Side-chain swaps in a minibinder against a virion structural protein

The target is a virion structural protein, or possibly one domain of it. The site is a patch of beta strands and neighbouring loops, and the binder is a 67-residue miniprotein.

Target sequence: MSLTYSEMIRGQLLTATPTSYYSAPTNASASIQAVTANNPTGAAVVVDLYKVPSGSAADGTTKIASRTVPAGTTVTLFDALNHKLQSGTALFAAGNGCGLNVSGVEYIPE

Starting binder: SSYVYVKRVNIDGEEREVYFKYKGVEAKDISFDEDLDQVIVTLKNGVVFIFRKKDANRGIVKIKKVQ

A model of the two together, with the target as the first chain:
Amino acid sequence: MSLTYSEMIRGQLLTATPTSYYSAPTNASASIQAVTANNPTGAAVVVDLYKVPSGSAADGTTKIASRTVPAGTTVTLFDALNHKLQSGTALFAAGNGCGLNVSGVEYIPE
Amino acid sequence: SSYVYVKRVNIDGEEREVYFKYKGVEAKDISFDEDLDQVIVTLKNGVVFIFRKKDANRGIVKIKKVQ
């Protein structure tokens, strides 16, 4: 077992549609340690993050964080911190025009 | 059940076979965005997955040479 610091989602521009930007690798699991959303637009934007096991959907049952990000600000999605992902579990996100960064640790068998 | 979808996609000027394996819903398309260096997978139900090229080959997306 090895522990690797991971930029799980690296500087991702979001759209309004929940889209997957990360999946935990085969035979690995992951832990979310930091999540920030930056809103460079002129209006408040709701940023949603979903933890979606393979075959499931980005919906209210998988939504782990939702924050209104004021125009010109950066916020932390606190509710997503310390969530664990098993192999194949995906992170979906939506937040039209916002930039999302997620980092954490991946646990990879040797 | 997992579905495996394979498509030939031009990546960095070379044709590659891109495999996508996902439980429950089959993919309908795979494309590559050269400006963002991303693989884009669209499922038959309209759901989209985005992978950076450097993050492929670690799980549900694989990029292989065409034989």
């Amino acid at each position: 077992m090895s522990l690797t610091y991971s930029e799980m989602i690296r500087g991702q521009l979001l759209t309004a549609t929940p889209t997957s930007y990360y999946s935990a690798p085969t035979n690995a699991s992951a832990s979310i340690q930091a999540v920030t959303a930056n809103n460079p637009t002129g209006a408040a934007v709701v940023v949603d993050l979903y933890k979606v096991p393979s075959g499931s959907a980005a919906d209210g049952t998988t939504k782990i964080a939702s924050r209104t990000v004021p125009a010109g600000t950066t916020v932390t999605l606190f509710d997503a911190l310390n969530h664990k992902l098993q192999s194949g579990t995906a992170l979906f996100a939506a937040g039209n025009g916002c930039g999302l960064n997620v980092s954490g640790v991946e646990y990879i068998p040797e | 059940s997992s579905y495996v979808y394979v498509k030939r996609v031009n990546i960095d000027g070379e044709e590659r076979e891109v495999y996508f394996k996902y439980k429950g819903v089959e993919a309908k398309d795979i494309s590559f965005d050269e400006d963002l260096d991303q693989v884009i997978v669209t499922l038959k139900n309209g759901v989209v997955f985005i992978f950076r090229k450097k993050d492929a080959n670690r799980g549900i997306v694989k990029i292989k040479k065409v034989q």

The binder's fifth strand pairs with the target's backbone at S20, while the loop after it reaches target R10, P25, T26 and E106. All structures and binding changes here are computed predictions, not measurements. Each mutant is built on the running best, initially the starting binder, and its swaps carry forward only if it improves on that design.

The first mutant is V48H. Binder V48 rests against target T19 and pairs its backbone with target S20. For predicted binding, the swap leaves the binder on par with the running best. Histidine keeps the pairing but loses T19, and binder K23 gains a backbone hydrogen bond to target G55. The pairing may matter more here than the side chain.

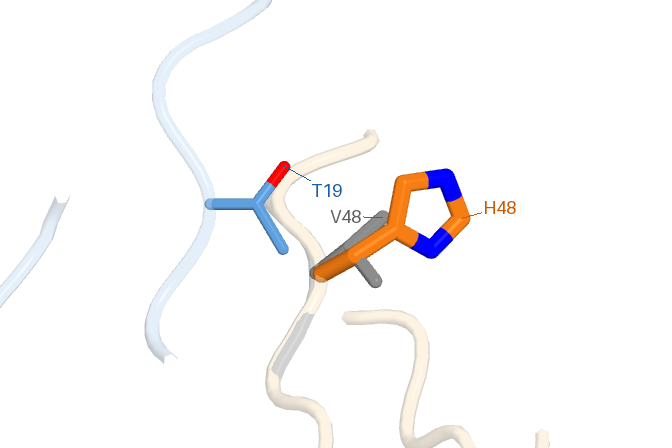
V48H beside target T19, with the old side chain in gray, the new one in orange and the target in blue. These views use one predicted model apiece and draw its polar contacts as dashes; the text follows the consensus of the predictions, so the two can differ.

D55I replaces a binder loop aspartate that forms a salt bridge with target R10. The predicted hold on the target is looser. The mutant cannot be placed reliably, but losing the charge pair with nothing to compensate is a plausible cause.

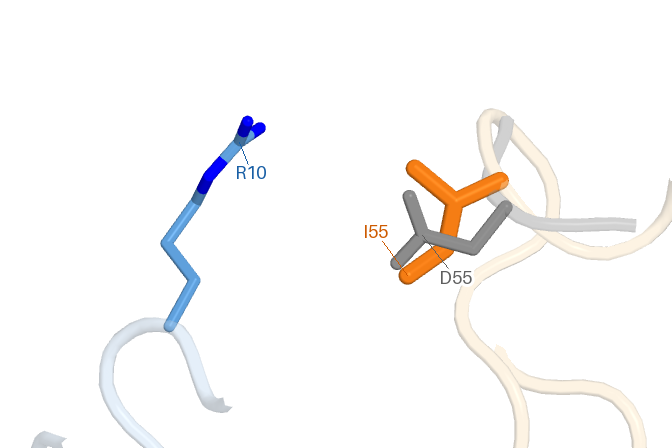
D55I beside target R10.

R52D, D55W and R58I come together. Binder R52 lies against target R10 and hydrogen-bonds to its backbone, and binder D55 pairs with its charge. Binder R58 touches target P25, shares a backbone hydrogen bond with T26 and forms a salt bridge with E106. The swaps are predicted to render the binder far less potent at binding. No dependable pose emerges. Both salt bridges are presumably gone, though no single swap can be blamed.

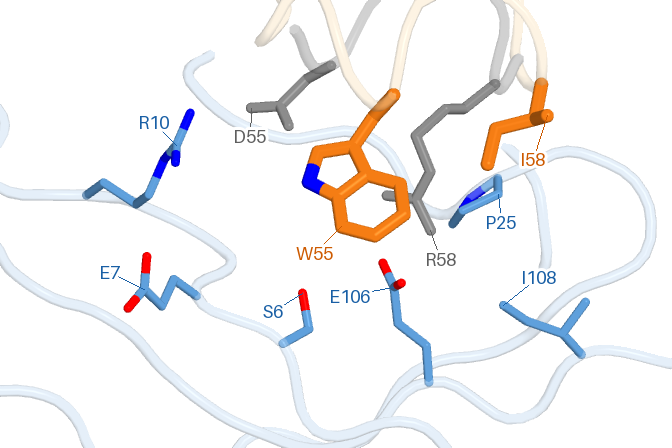
R58I and D55W, with target residues including R10, P25 and E106.

R52P changes only the binder arginine lying against target R10. Under this swap, predicted binding is worse. The new contacts are uncertain, but proline lacks both arginine's reach and a backbone NH, and it generally suits strands poorly.

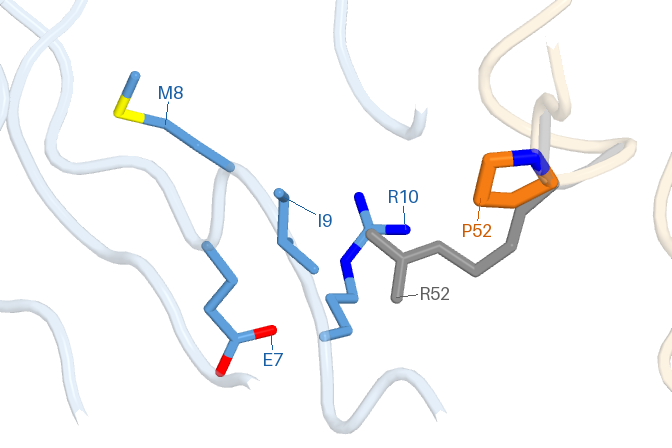
R52P near target E7, M8, I9 and R10.

F49L, I50E and R52E all sit in the binder's fifth strand. There F49 contacts target S20 and F92, I50 covers target T19 and Y21 while pairing with the S20 backbone, and R52 meets target R10. From what the model says, the combination likely diminishes binding greatly. Its placement is unresolved. Trading hydrophobic surface for negative charge may contribute, but the effects cannot be separated.

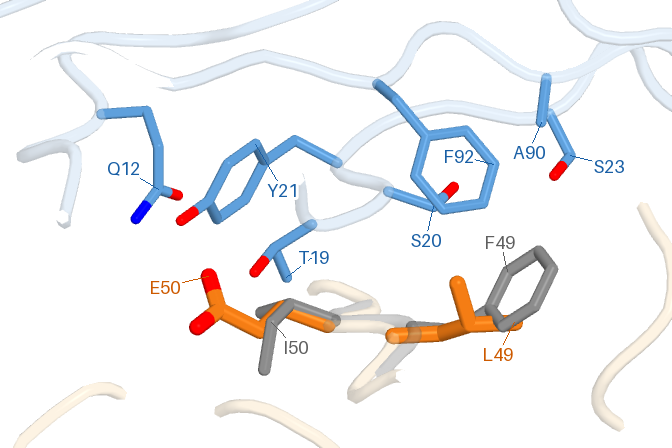
I50E and F49L laid onto the earlier design's pose, with target residues including T19, S20, Y21 and F92.

I50M alters just the binder isoleucine over target T19 and Y21. In predicted binding, it makes the binder far inferior to the running best. There is no trustworthy pose to inspect. Since methionine is also hydrophobic, shape probably matters: isoleucine is beta-branched and favors strands, whereas methionine is longer and more flexible.

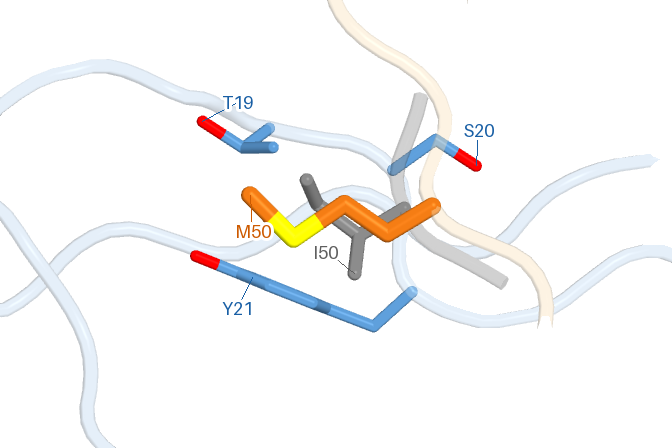
I50M with target T19, S20 and Y21.

K54W replaces a binder loop lysine that only grazes target R10. The modelled hold is looser. With the new geometry uncertain and so little contact to lose, the contacts do not explain the result.

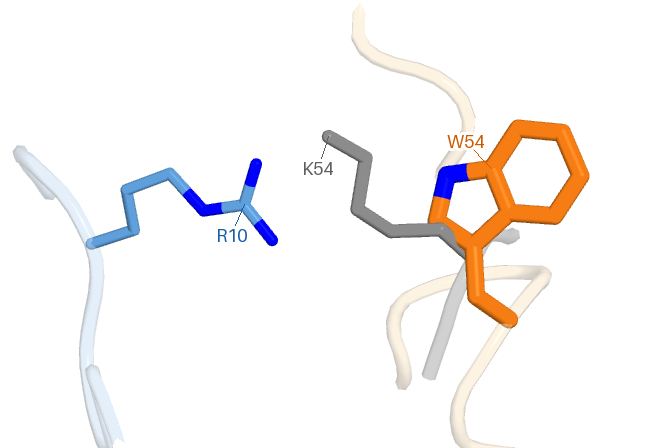
K54W beside target R10.

I60Q changes a binder loop isoleucine in marginal contact with target S23. It renders the binder more potent in predicted binding, and this mutant becomes the running best. Glutamine hydrogen-bonds to S23, which suggests that an amide suits this polar spot better than a hydrocarbon does.

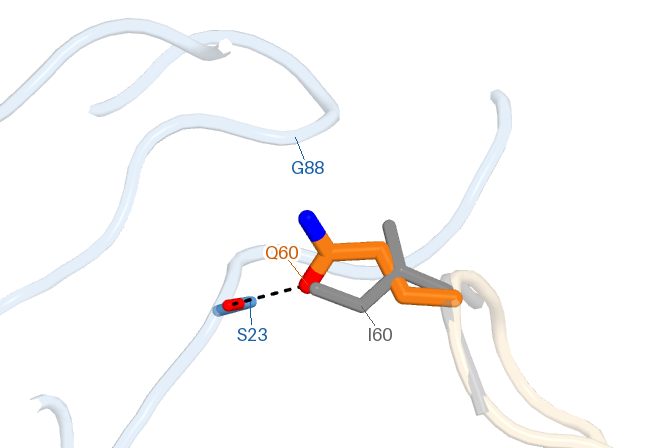
I60Q with target S23 and G88.

The next mutant combines Y22E, F51Y and K54D. Binder Y22, in the second strand, lies against target S54 and G55 and hydrogen-bonds to the G55 backbone. Binder F51 skims target S23, and binder K54 sits near the like charge of target R10. Under these swaps, predicted binding is far better, and all three join I60Q in the running best.

Binder E22 now touches and hydrogen-bonds to target S54, binder Y51 still hardly reaches S23, and binder D54 forms a salt bridge with R10. Binder Q60 moves its hydrogen bond from target S23 to the backbone of target G88. Turning repulsion into attraction at R10 is an appealing explanation, but this mutant does not isolate it.

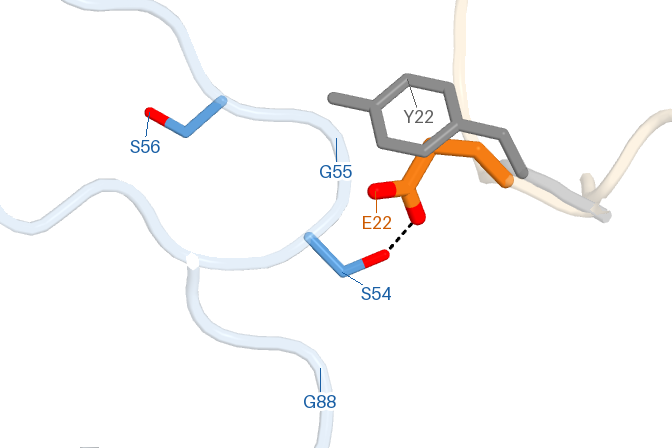
Binder Y22E with target S54, G55, S56 and G88.

E22G, V48M and F49Y change the binder residues that meet, respectively, target S54, target T19 and S20, and target S20 and F92. According to the model, they likely diminish binding by a wide margin. The pose shifts, glycine makes no steady contact, and methionine keeps the backbone pairing but loses T19. Tyrosine retains phenylalanine's partners, while binder Q60 loses its bond to target G88. Several of these changes may add up.

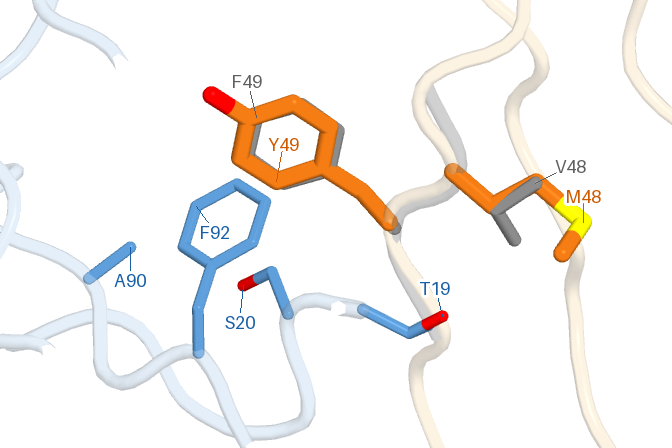
F49Y and V48M with target T19, S20, A90 and F92.

D55H replaces the binder aspartate bridging to target R10, now with binder D54 next door. In terms of predicted binding, it makes the binder superior to the running best, and it is carried forward. Histidine gives up the salt bridge and settles against the target's Y22. With D54 already pairing with R10, position 55 may be free to make a ring-to-ring contact. The earlier isoleucine had neither a ring nor that acidic neighbour.

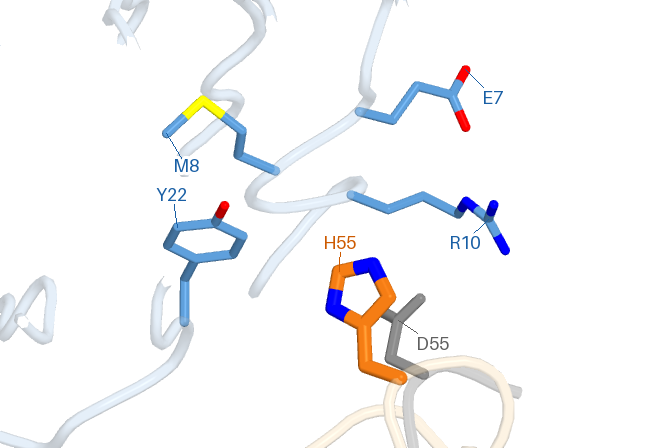
D55H with target E7, M8, R10 and Y22.

R52D now comes alone. In the running best, binder R52 lies along target R10, despite their like charges, and hydrogen-bonds to the backbone of target E7. The predicted hold is far looser, with no clear bound arrangement. An acid near R10 looks attractive on charge alone, but aspartate is short and cannot donate that hydrogen bond, which probably counts for more.

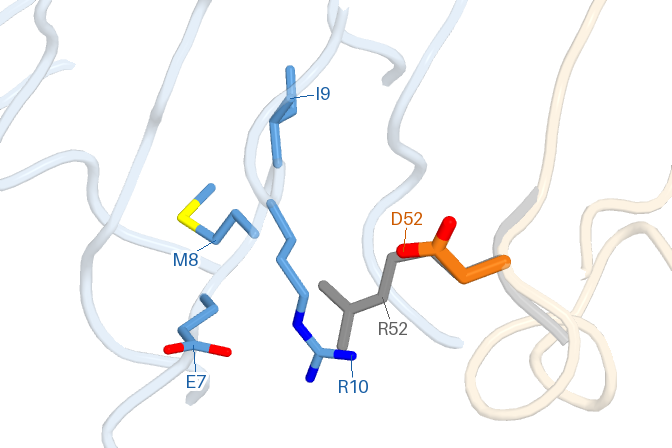
R52D laid onto the earlier design's pose, near target E7, M8, I9 and R10.

R58K changes the binder loop arginine that meets target P25, T26 and E106. It is expected to render the binder much less potent at binding. Lysine keeps the P25 contact and the backbone bond to T26, but the E106 salt bridge disappears. Positive charge alone seems insufficient, perhaps because the bridge needs arginine's longer reach and broad guanidinium group.

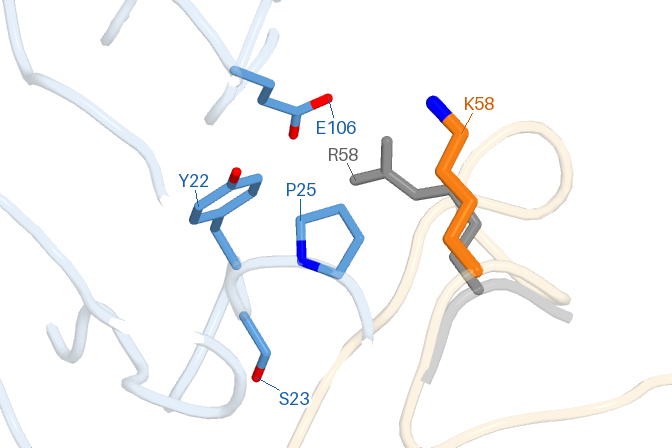
R58K with target Y22, S23, P25 and E106.

E22R reverses the charge of the binder glutamate that touches and hydrogen-bonds to target S54. Computed binding is essentially unaffected, so glutamate stays. Arginine still touches S54 but hydrogen-bonds to the backbones of target V52 and G88, while binder K23 loses its S54 contact. The gains and losses may cancel.

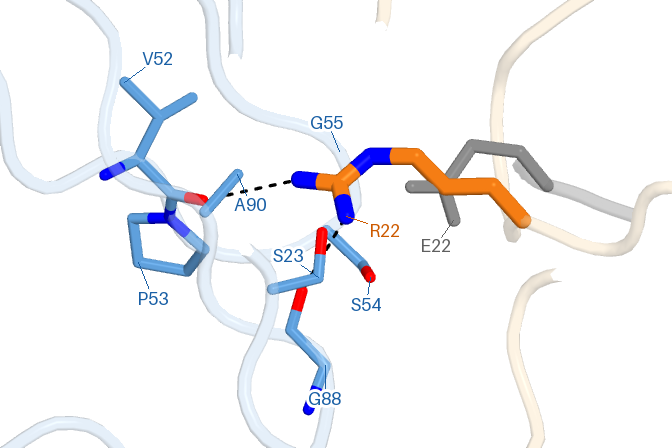
E22R with target residues including V52, S54 and G88.

H55E replaces the binder histidine resting on target Y22. From what the model says, it likely diminishes binding sharply. No reliable pose is available, but the ring contact is presumably lost. Glutamate could also be repelled by binder D54 or target E7, and it need not fit where the shorter aspartate did.

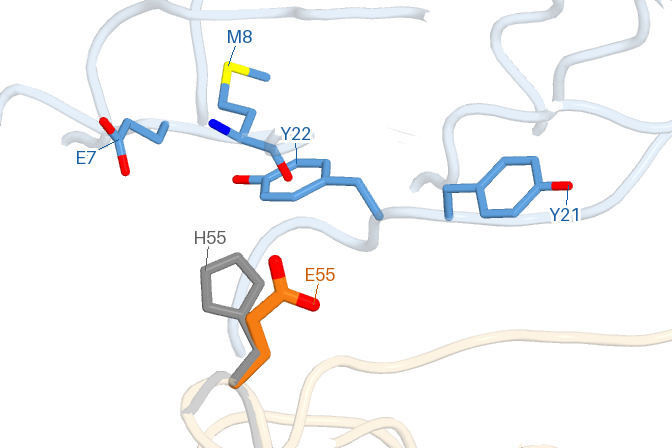
H55E laid onto the earlier design's pose, near target E7, M8, Y21 and Y22.

R52I puts a branched hydrophobic residue in place of the binder arginine that contacts target R10 and the E7 backbone. For predicted binding, this makes the binder far inferior to the running best. Its contacts cannot be assigned. Isoleucine suits strands and removes the like charge, so the loss probably reflects arginine's missing reach and hydrogen bond.

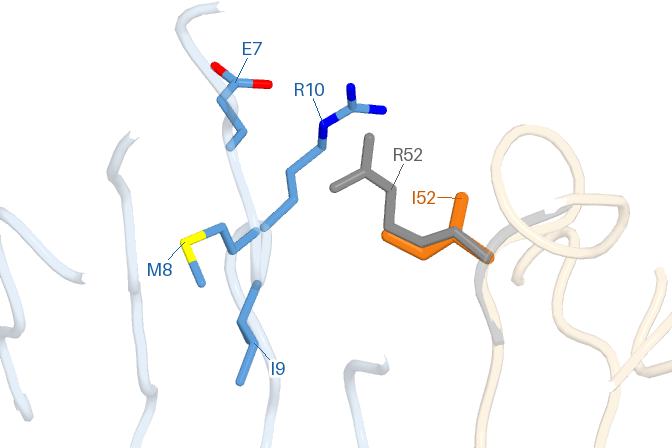
R52I laid onto the earlier design's pose, near target E7, M8, I9 and R10.

R52P returns on the current background, replacing the same arginine at target E7 and R10. Under this swap, modelled binding is far worse, and again the pose is unsettled. Strand distortion may contribute, but the aspartate and isoleucine results suggest that losing arginine is costly in itself.

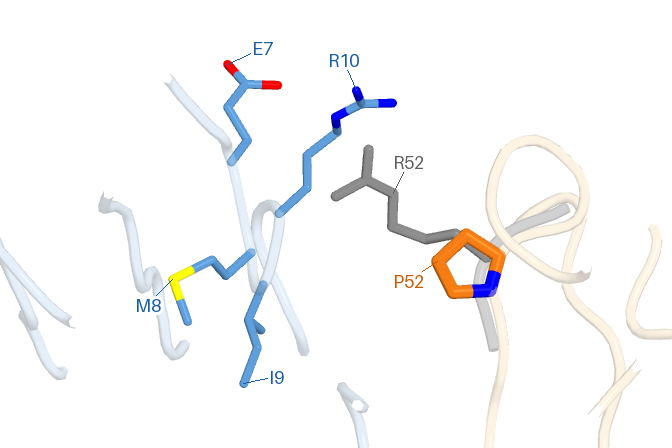
R52P laid onto the earlier design's pose, near target E7, M8, I9 and R10.

Y51F restores the original phenylalanine at a binder position that only brushes target S23. The predicted hold is neither appreciably tighter nor looser, so tyrosine stays. The ring remains peripheral, and binder Q60 switches its hydrogen bond from target G88 back to S23. This suggests that F51Y contributes little to the earlier gain alongside Y22E and K54D.

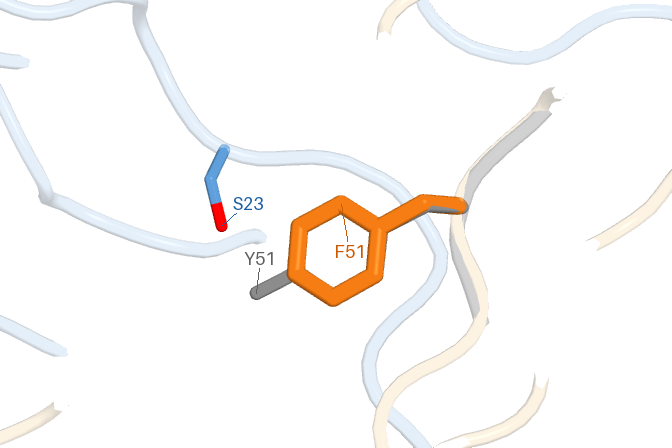
Y51F beside target S23.

F49T, Y51F and R52K alter the binder residues at target S20 and F92, at target S23, and at target E7 and R10, respectively. Together they are predicted to render the binder far less potent at binding, and its position cannot be pinned down. Since Y51F alone is about neutral, suspicion falls on the lost ring at 49, the lysine at 52, or both.

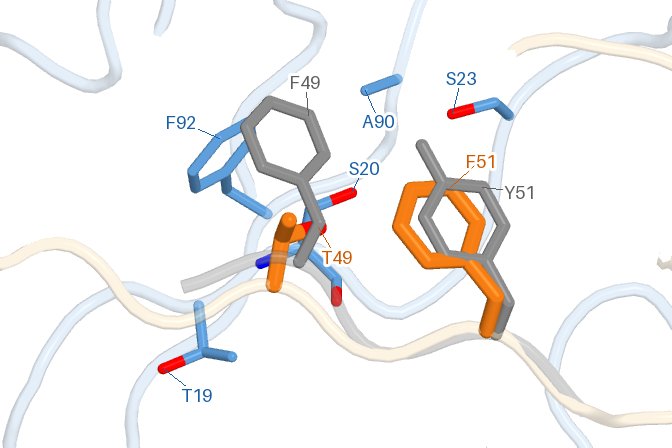
F49T and Y51F laid onto the earlier design's pose, with target T19, S20, S23, A90 and F92.

The best design overall is the D55H mutant, which carries Y22E, F51Y, K54D, D55H and I60Q. It is predicted to bind far better than the starting binder, and its interface is modelled with confidence.

Final binder: SSYVYVKRVNIDGEEREVYFKEKGVEAKDISFDEDLDQVIVTLKNGVVFIYRKDHANRGQVKIKKVQ

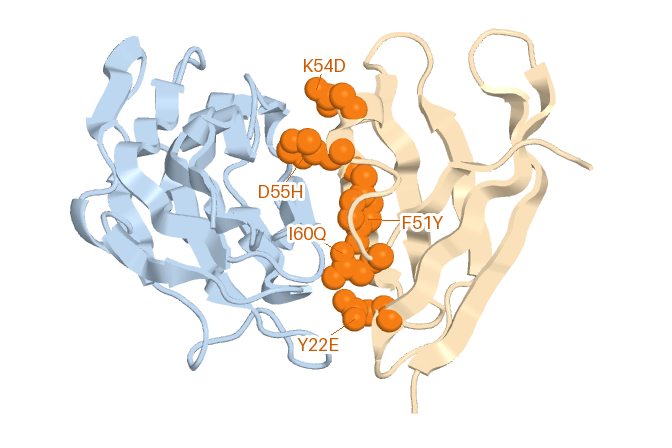
The final complex, with the target in pale blue, the binder in pale orange and the side chains that differ from the start as orange spheres.

For this target, the predictions favor a binder strand that pairs with target S20 through positions 48 and 50, with binder V47 and F49 against target F92. They favor isoleucine at binder position 50, over target T19 and Y21, where even methionine fares badly. Keeping binder F49 is prudent, although it is never changed alone. Arginine is preferred at binder position 52, along target R10, and at 58, where it reaches target E106.

Around that core, the predictions favor histidine at binder position 55 against target Y22, in a background with aspartate at 54 to pair with target R10, and glutamine at 60 to hydrogen-bond with target S23 or G88. There is more freedom elsewhere in the binder: position 22 accepts glutamate or arginine, 48 valine or histidine, and 51 tyrosine or phenylalanine. The swaps to avoid are aspartate, isoleucine or proline at 52, tryptophan at 54, isoleucine or glutamate at 55, and the seemingly conservative methionine at 50 and lysine at 58.